Shaping a nanobody against a RelE/StbE family toxin

The target is a RelE/StbE family addiction module toxin, or possibly one domain of it, from the toxic half of a bacterial toxin-antitoxin pair.

Target sequence: MFSKKYRLSYLPLFYEDLDEKVTYIAEKLKNPKAANDLLDKVESAIMERLPVAESFEPYHSVRERRYSYYRIYVDNYIIYYVVIDDDPNDLVMEVRRFLYNGQNRDNMV

The binder is a 113-residue nanobody, numbered sequentially along its chain.

Starting design: DVQLQASGGGSVQAGGSLRLSCVASQNISKLYILGWYRQVPGSQRERVALILRDLTIYAGSVEGRFTISRDNAKNSIYLQMNNLKPEDSAVYYCRADGRFDYWGQGTQVTVSS

Computed backbone of the complex, before any changes:
């Protein structure tokens, strides 16, 4: 009744961010269980947000942007995404970055 | 669009083996995630095995028994499943991600005791 349908999209940089964090936990920290747990949380967080992608407060950046950024908090990390609504019949939730909470995120997003 | 076709499912006795295949309609060498997921009716899909750029990772429940692999020349992703258990029974779906995520139609695996 009220659900918009968003097509899920990912930037290459998101995969690079994810790989860096997950590989560090799995291989450097020798903790594949924690790496799997993080992957599970990231997947669940994205899928849970997808049907309600615009129902949260946008991230208010000091920089002018074409699309509003949104955040999903996962442990000590933040998933950043935008909603691309150039075509109202093809809404896209585009997942862009996966960064540590507290990084200088304005320069990275 | 990338279309994925999964095959290789079937019925097998506990302790047996199966090899699942997933053929992509386009070049998989530039995709960032290749994976196998499974789903039992009434539950969410769960990740079984994943190739994430520089990392291969498995769910704890299949570690040491399952092996994911890829053959870029054949645009194919495989899941070798050994020492199968009844709790491995599910519909198995392959996944490939680039800009968008793509999923196969699934292949049924049934393991009887």
């Amino acid at each position: 009744m009220f659900s918009k349908k968003y097509r899920l999209s990912y930037l290459p940089l998101f995969y690079e961010d994810l790989d860096e964090k997950v590989t560090y936990i799995a291989e450097k920290l020798k903790n594949p269980k924690a790496a799997n747990d993080l992957l599970d949380k990231v997947e669940s967080a994205i899928m849970e947000r997808l049907p309600v992608a615009e129902s949260f407060e946008p991230y208010h950046s000091v920089r002018e942007r074409r699309y509003s950024y949104y955040r999903i908090y996962v442990d000590n990390y933040i998933i950043y995404y935008v909603v691309i609504d150039d075509d109202p019949n093809d809404l896209v939730m585009e997942v862009r970055r996966f960064l540590y909470n507290g990084q200088n995120r304005d320069n990275m997003v | 669009d990338v279309q994925l076709q999964a095959s290789g499912g079937g019925s097998v006795q506990a302790g047996g083996s199966l090899r699942l295949s997933c053929v992509a309609s386009q070049n998989i060498s530039k995709l960032y995630i290749l994976g196998w997921y499974r789903q039992v009716p009434g539950s969410q899909r769960e990740r079984v095995a994943l190739i994430l750029r520089d990392l291969t990772i498995y769910a704890g429940s299949v570690e040491g028994r399952f092996t994911i692999s890829r053959d870029n020349a054949k645009n194919s992703i495989y899941l070798q499943m050994n020492n199968l258990k009844p709790e491995d029974s599910a519909v198995y779906y392959c996944r490939a991600d680039g800009r968008f995520d793509y999923w196969g139609q699934g292949t049924q695996v049934t393991v009887s005791s």

The target's site combines a strand (R7 to Y10) with helical surface running from P12 to E27 and from A35 to E43. It mixes greasy side chains, such as Y15, V22 and L39, with acids, such as E16, D19 and D40. All structures and binding changes here are computed, and no measurement has confirmed them. Each trial swaps binder residues in the incumbent, the best design so far.

1. If Y32F+L52I+R53N+L55E is made, the binder is predicted to bind far worse. In the starting design, CDR1's Y32 rests on target P12 and Y15, while CDR2's L52, R53 and L55 line the helix from target E16 to E27. The variant has no reliable pose to inspect. Placing E55 near the target's acidic E27 could hurt, but that is only an inference.

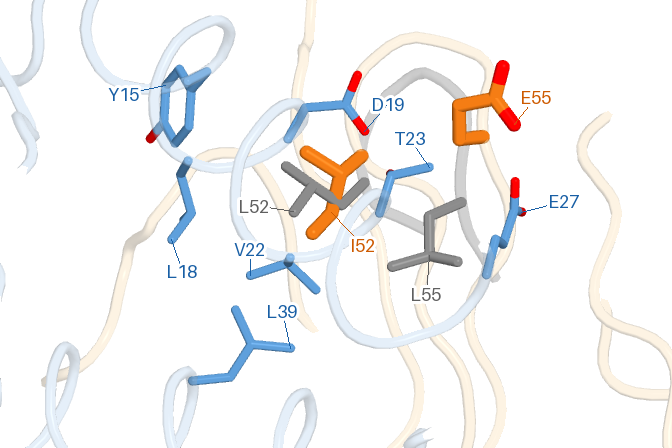
L55E and L52I near target L18, D19, V22 and E27, with old side chains gray, new ones orange and target residues blue. Dashes in these pictures mark polar contacts in a single prediction; the text goes by what most predictions agree on, which may be fewer bonds.

2. Benchmarked against the incumbent, R53I+R99K ranks higher for predicted binding. Position 53 gives up its salt bridge to target E16, but isoleucine still touches E16 and D19 and adds Y15. Binder D54 gains a backbone hydrogen bond to D19. In CDR3, K99 keeps the backbone pairing with target Y10, though the hydrogen bond to S9 becomes simple contact. The salt bridge appears dispensable, perhaps because exposed charges already interact well with water. Both swaps carry forward.

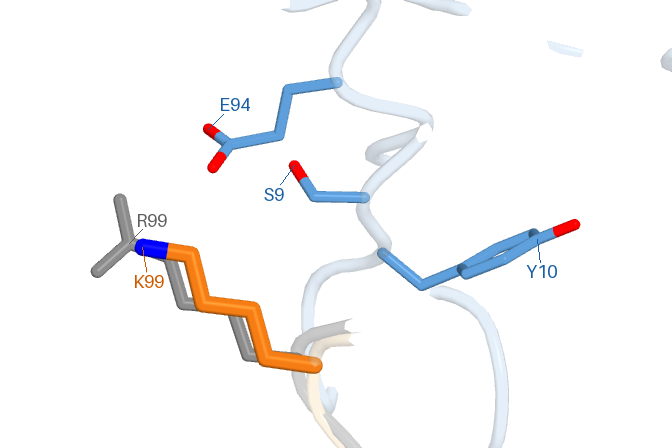
R99K beside target S9, Y10 and E94.

3. The predicted effect of L55A+K99R on binding is detrimental. L55 lies against target V22 and T23; alanine keeps T23 and makes a backbone hydrogen bond to D19, but loses V22. R99 preserves the pairing with target Y10 and drops S9. Binder I53 also leaves target Y15. Thinner packing may be the cost, though neither swap is isolated.

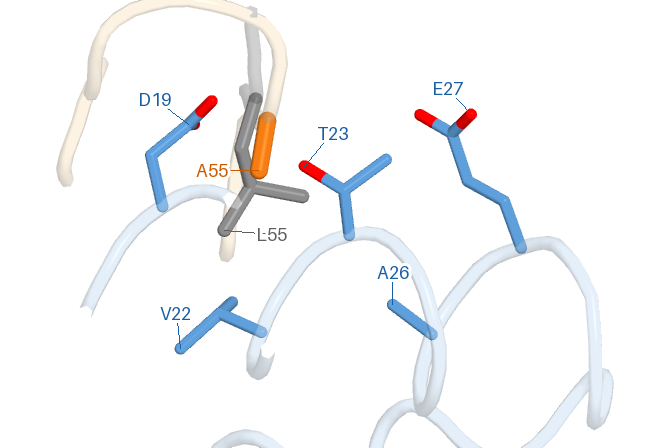
L55A near target D19, V22 and T23.

4. Y32F+F100W is a large predicted loss for binding. F32 retains the contacts with target P12 and Y15. Position 100, however, leaves R7 and S9 on the target's strand for Y10, E43, I46 and M47. Binder K99 loses its backbone pairing with Y10, and G98 its hydrogen bond to Y15. This rearrangement of CDR3 may cost more than the new contacts repay.

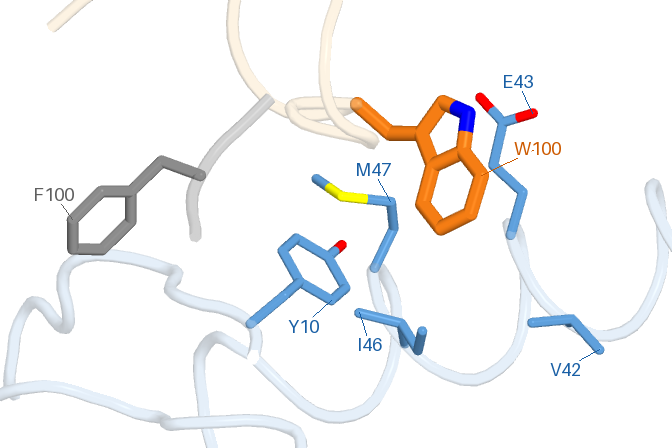
F100W near target Y10, E43, I46 and M47, with the old binder laid onto the new pose.

5. With K30I+L55N+D97M+F100Y, the binder is expected to bind better. In CDR3, M97 touches both target Y10 and Y15, where aspartate reached only Y15; a flexible, greasy chain plausibly suits these rings. Y100 keeps target R7 and S9 and adds a hydrogen bond to R7. N55 keeps target T23 but releases V22, which binder L52 and I57 pick up. Position 30 makes no lasting contact either way. The swaps share the credit and all enter the incumbent.

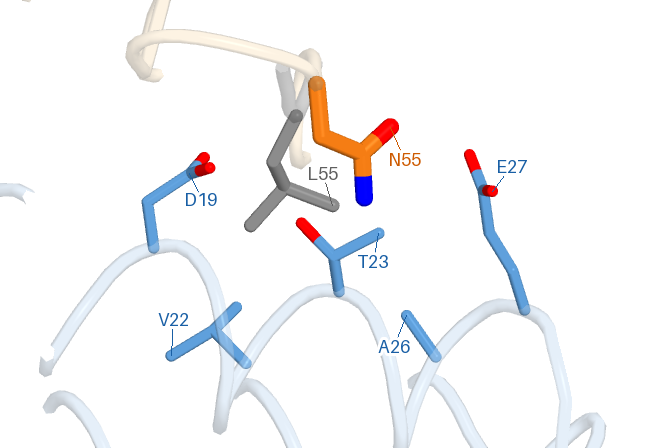
L55N near target D19, V22 and T23.

6. Against that incumbent, L31F+I57F ranks higher for predicted binding. CDR2's F57 meets target V22 and L39, as isoleucine did, and its broad ring may cover this hydrophobic patch more fully. Binder L52 shifts from target V22 to L18 and D19, while framework R47 loses its salt bridge to E43. Position 31 stays clear of the target, so the contacts do not settle which swap helps. Both are kept.

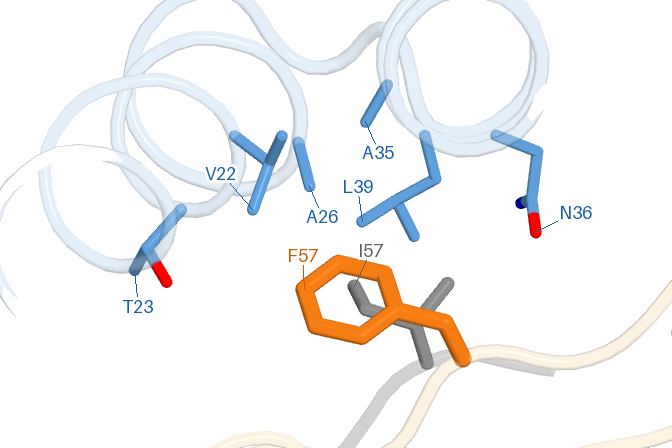
I57F near target V22, A35 and L39.

7. The computed effect of I53E+F57V on binding is detrimental. I53 sits against target E16 and D19, and glutamate there brings a negative charge close to D19. The smaller V57 holds target L39 but loses V22. The incumbent's hydrogen bond from N55 to target D19 also disappears. Repulsion and reduced hydrophobic cover are both plausible causes.

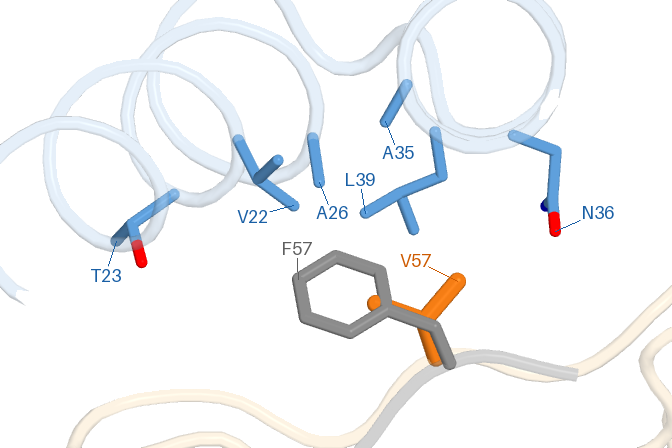
F57V near target V22 and L39.

8. Y32F+I53Y is predicted to be about binding-neutral. F32 touches target P12 and Y15 just as tyrosine does, suggesting that the hydroxyl adds little. Y53 keeps target E16 and D19, adds Y15 and hydrogen-bonds to the E16 backbone. These extra contacts bring no clear benefit, and the incumbent stays.

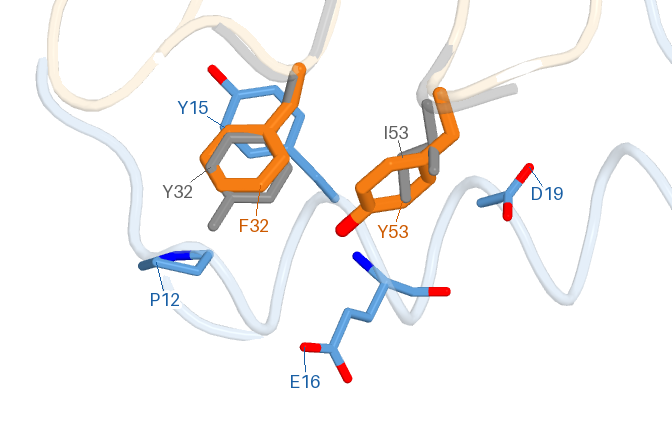
I53Y and Y32F beside target P12, Y15, E16 and D19.

9. If Y32M+L52N is made, modelled binding becomes far worse. M32 keeps target Y15 but loses P12. N52 trades leucine's packing against target L18 and D19 for a hydrogen bond to D19, and neighboring I53 loses its hold on that helix. A new polar bond seems poor compensation for so much lost fit.

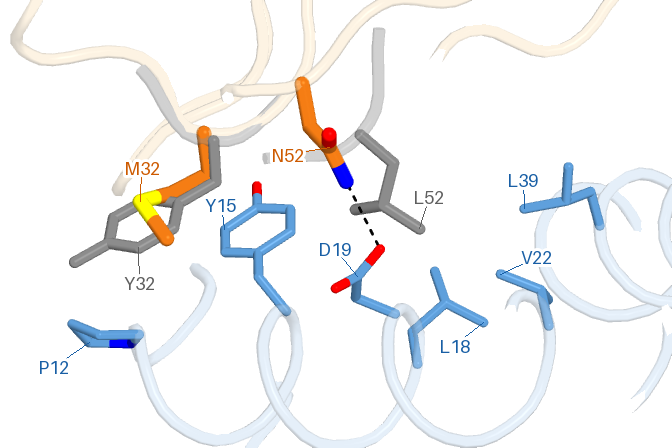
L52N and Y32M near target P12, Y15, L18 and D19.

10. Benchmarked against the incumbent, Y32V+L52R+N55L+F57H ranks far lower for predicted binding. V32 loses target P12. R52 forms a salt bridge with target D19 but abandons L18, and L55 only grazes D19, where asparagine made a hydrogen bond. H57 keeps target L39 and hydrogen-bonds to N36, but leaves V22. Binder I53 again lets go. Matching the target's charge apparently cannot make up for uncovering its greasy residues.

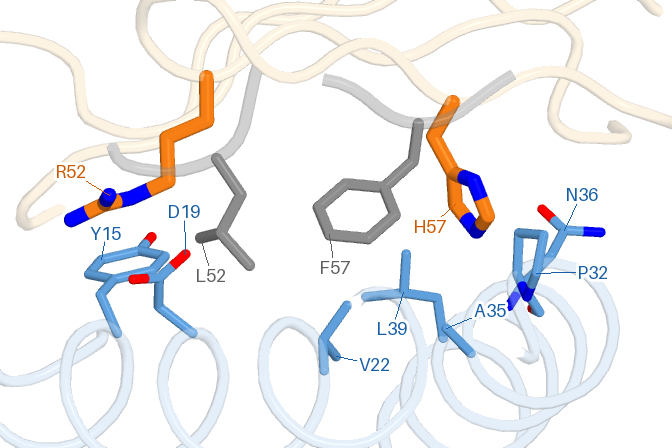
F57H and L52R near target D19, V22, N36 and L39.

11. The predicted effect of I33A+F57L+G98L+Y100F on binding is strongly detrimental. Shrinking CDR1's I33 nearly removes its contact with target Y15. L57 keeps target V22 but loses L39, and F100 loses the hydrogen bond to R7. L98 retains its backbone bond to Y15, though neighboring M97 leaves target Y10. A new salt bridge from K99 to target E94 does not rescue the variant, and the blame cannot be pinned on one swap.

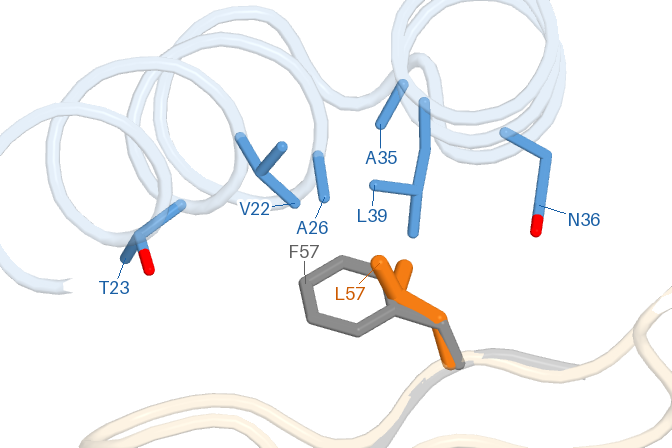
F57L near target V22 and L39.

12. R95L+Y100I is roughly binding-neutral in the prediction. CDR3's L95 gives up the salt bridge to target E43 and finds no stable replacement. I100 keeps target S9 but loses R7 altogether. Neither polar interaction looks essential, although hidden gains could offset their loss. The incumbent is unchanged.

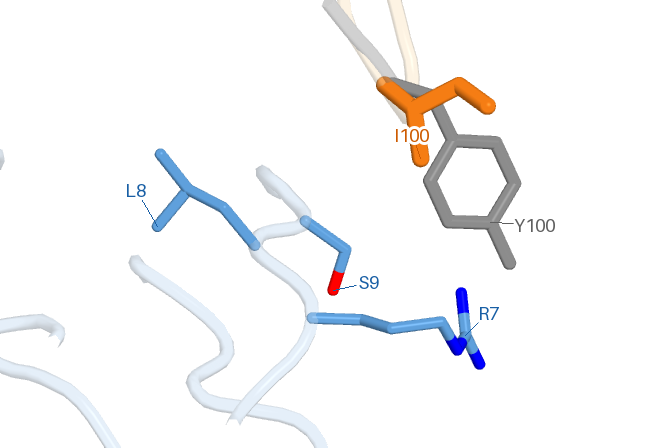
Y100I beside target R7, L8 and S9.

13. If I30T+M97F is made, the binder is expected to bind about equally well. Position 30 remains out of steady contact, and F97 touches target Y10 and Y15 as methionine does. These tyrosines seem to accept either a ring or a flexible hydrophobic chain. Neither swap is adopted.

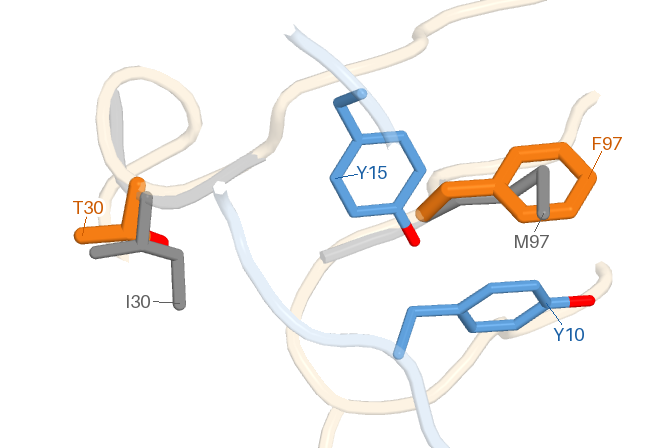
M97F and I30T, drawn with target Y10 and Y15.

14. L52I+Y100W ranks about level with the incumbent for predicted binding. I52 stays hydrophobic, keeping target D19 and exchanging L18 for L39. W100 loses the hydrogen bond to target R7 but spreads over R7, L8, S9 and V92. Unlike in trial 4, tryptophan stays on the strand, so its effect seems to depend on the surrounding sequence. The incumbent holds.

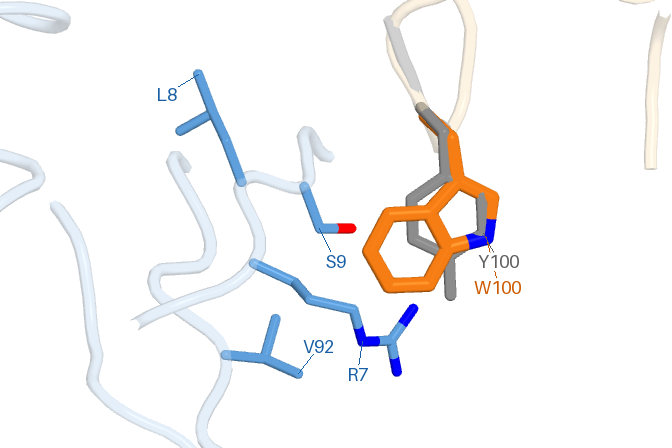
Y100W beside target R7, L8, S9 and V92.

15. The modelled effect of L52P+Y58F on binding is strongly detrimental. P52 loses target L18 and scarcely reaches D19. F58 loses the backbone hydrogen bond to target N36. Binder N55 no longer bonds to target D19, while binder D54 moves its like charge close to that acid. Since even backbone contacts change, proline may be distorting CDR2, though it is not tested alone.

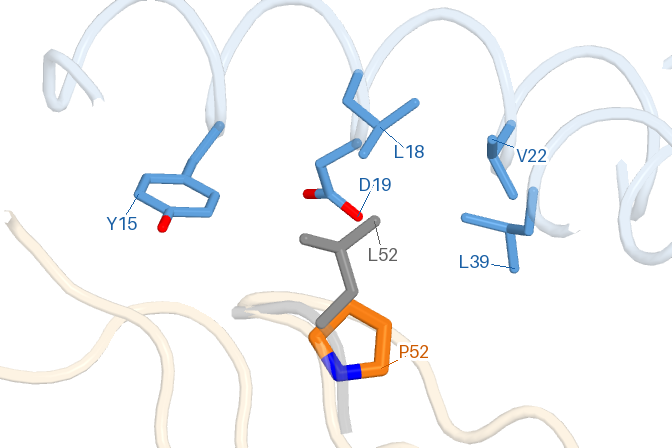
L52P near target L18, D19 and V22.

16. N55L+F57I, which restores two starting residues, is predicted to be about binding-neutral. L55 exchanges the hydrogen bond to target D19 for packing along V22, T23, A26 and E27. I57 leaves V22 and settles against target A35, N36 and L39. The backbones of binder I53 and D54 now bond to D19. CDR2 apparently has another way to cover the same patch, but the incumbent stays.

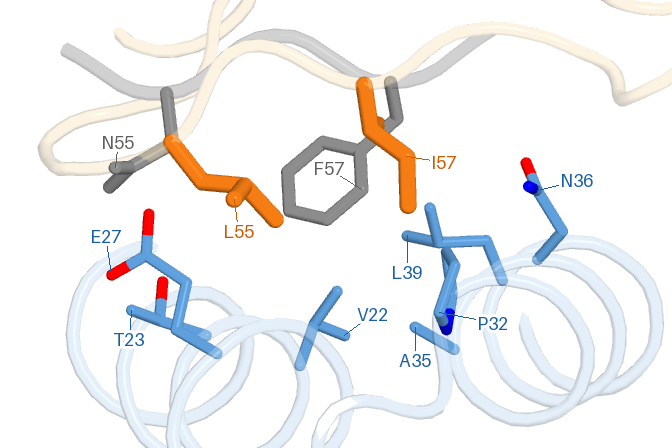
F57I and N55L near target V22, T23, E27, A35 and L39.

17. With I33T+N55E+M97E+K99V, the binder is expected to bind far worse. The pose changes: T33 and E97 lose target Y15, E97 also loses Y10, and E55 leaves D19. V99 abandons the backbone pairing with Y10 and lands on target P32, A35, N36 and L39. Adding acids against an acidic surface while stripping hydrophobic contacts probably undermines the original arrangement.

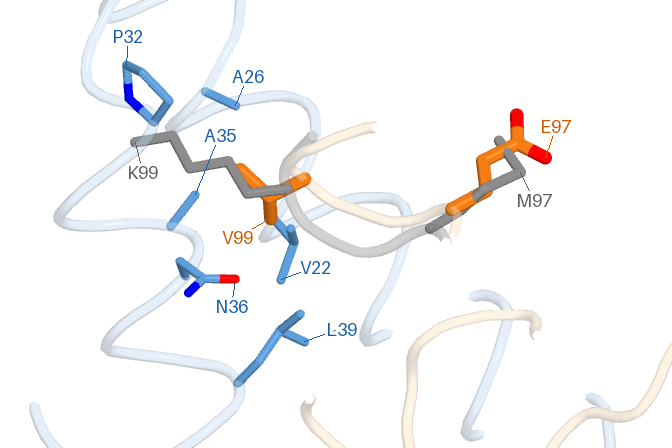
K99V and M97E with target P32, A35, N36 and L39, the old binder laid onto the new pose.

18. Benchmarked against the incumbent, Y32V+L50D+R95D+K99Q ranks far lower for predicted binding. No dependable pose emerges, so only the old contacts offer clues. V32 removes the ring beside target P12 and Y15, D50 replaces a leucine touching target L39, and D95 reverses the charge facing target E43. Q99 could in principle retain the backbone pairing with Y10. The new acids are plausible suspects.

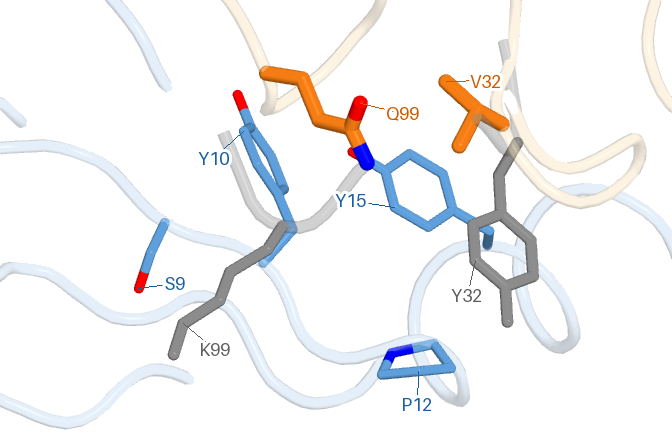
K99Q and Y32V near target S9, Y10, P12 and Y15, with the variant laid onto the earlier design's pose.

19. The predicted effect of I53W+N55Q+F57L+Y58M on binding is detrimental. W53 adds target Y15 to its contacts, Q55 hydrogen-bonds to target D19 and T23, and M58 preserves the backbone bond to N36. However, L57 loses target L39, as in trial 11, and framework Y37 loses its packing against E43. Those losses may outweigh the additions.

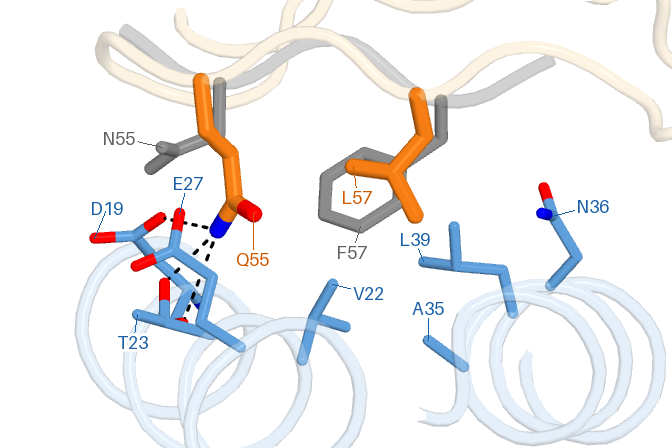
F57L and N55Q near target D19, V22, T23 and L39.

The best design overall comes from trial 6 and carries K30I+L31F+R53I+L55N+I57F+D97M+R99K+F100Y. Its predicted binding is far better than the start's, and its modelled interface is confident.

Final design: DVQLQASGGGSVQAGGSLRLSCVASQNISIFYILGWYRQVPGSQRERVALILIDNTFYAGSVEGRFTISRDNAKNSIYLQMNNLKPEDSAVYYCRAMGKYDYWGQGTQVTVSS

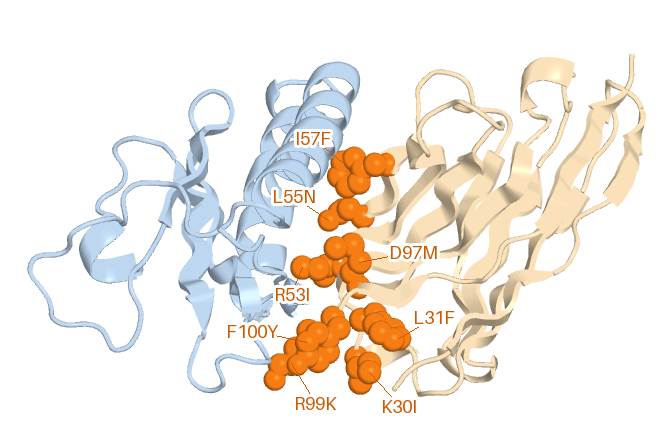
The whole final complex, with the target pale blue, the binder pale orange and side chains that differ from the start as orange spheres.

What does this target want? The predictions favor hydrophobic cover around target Y15: an aromatic ring at binder position 32 that also reaches P12, isoleucine at 33, and methionine or phenylalanine at 97, touching Y10 too. In CDR2 they favor leucine at 50, leucine or isoleucine at 52, and isoleucine or tyrosine at 53. Target V22 and L39 are best served by F57 paired with N55, or by I57 paired with L55.

The favored poses also keep backbone hydrogen bonds from binder 58 to target N36, 98 to Y15 and 99 to Y10, with framework Y37 and R47 meeting target E43 and D40. Positions 30, 95 and 100 look more forgiving, provided CDR3 stays on the strand.

Because the swaps come in groups, the warnings are inferences. The predictions disfavor new acids facing this acidic site, polar residues or proline at 52, smaller side chains at 32 and 33, and changes at 57 that leave V22 or L39 poorly covered. They give no support to trading hydrophobic fit for an extra hydrogen bond or salt bridge.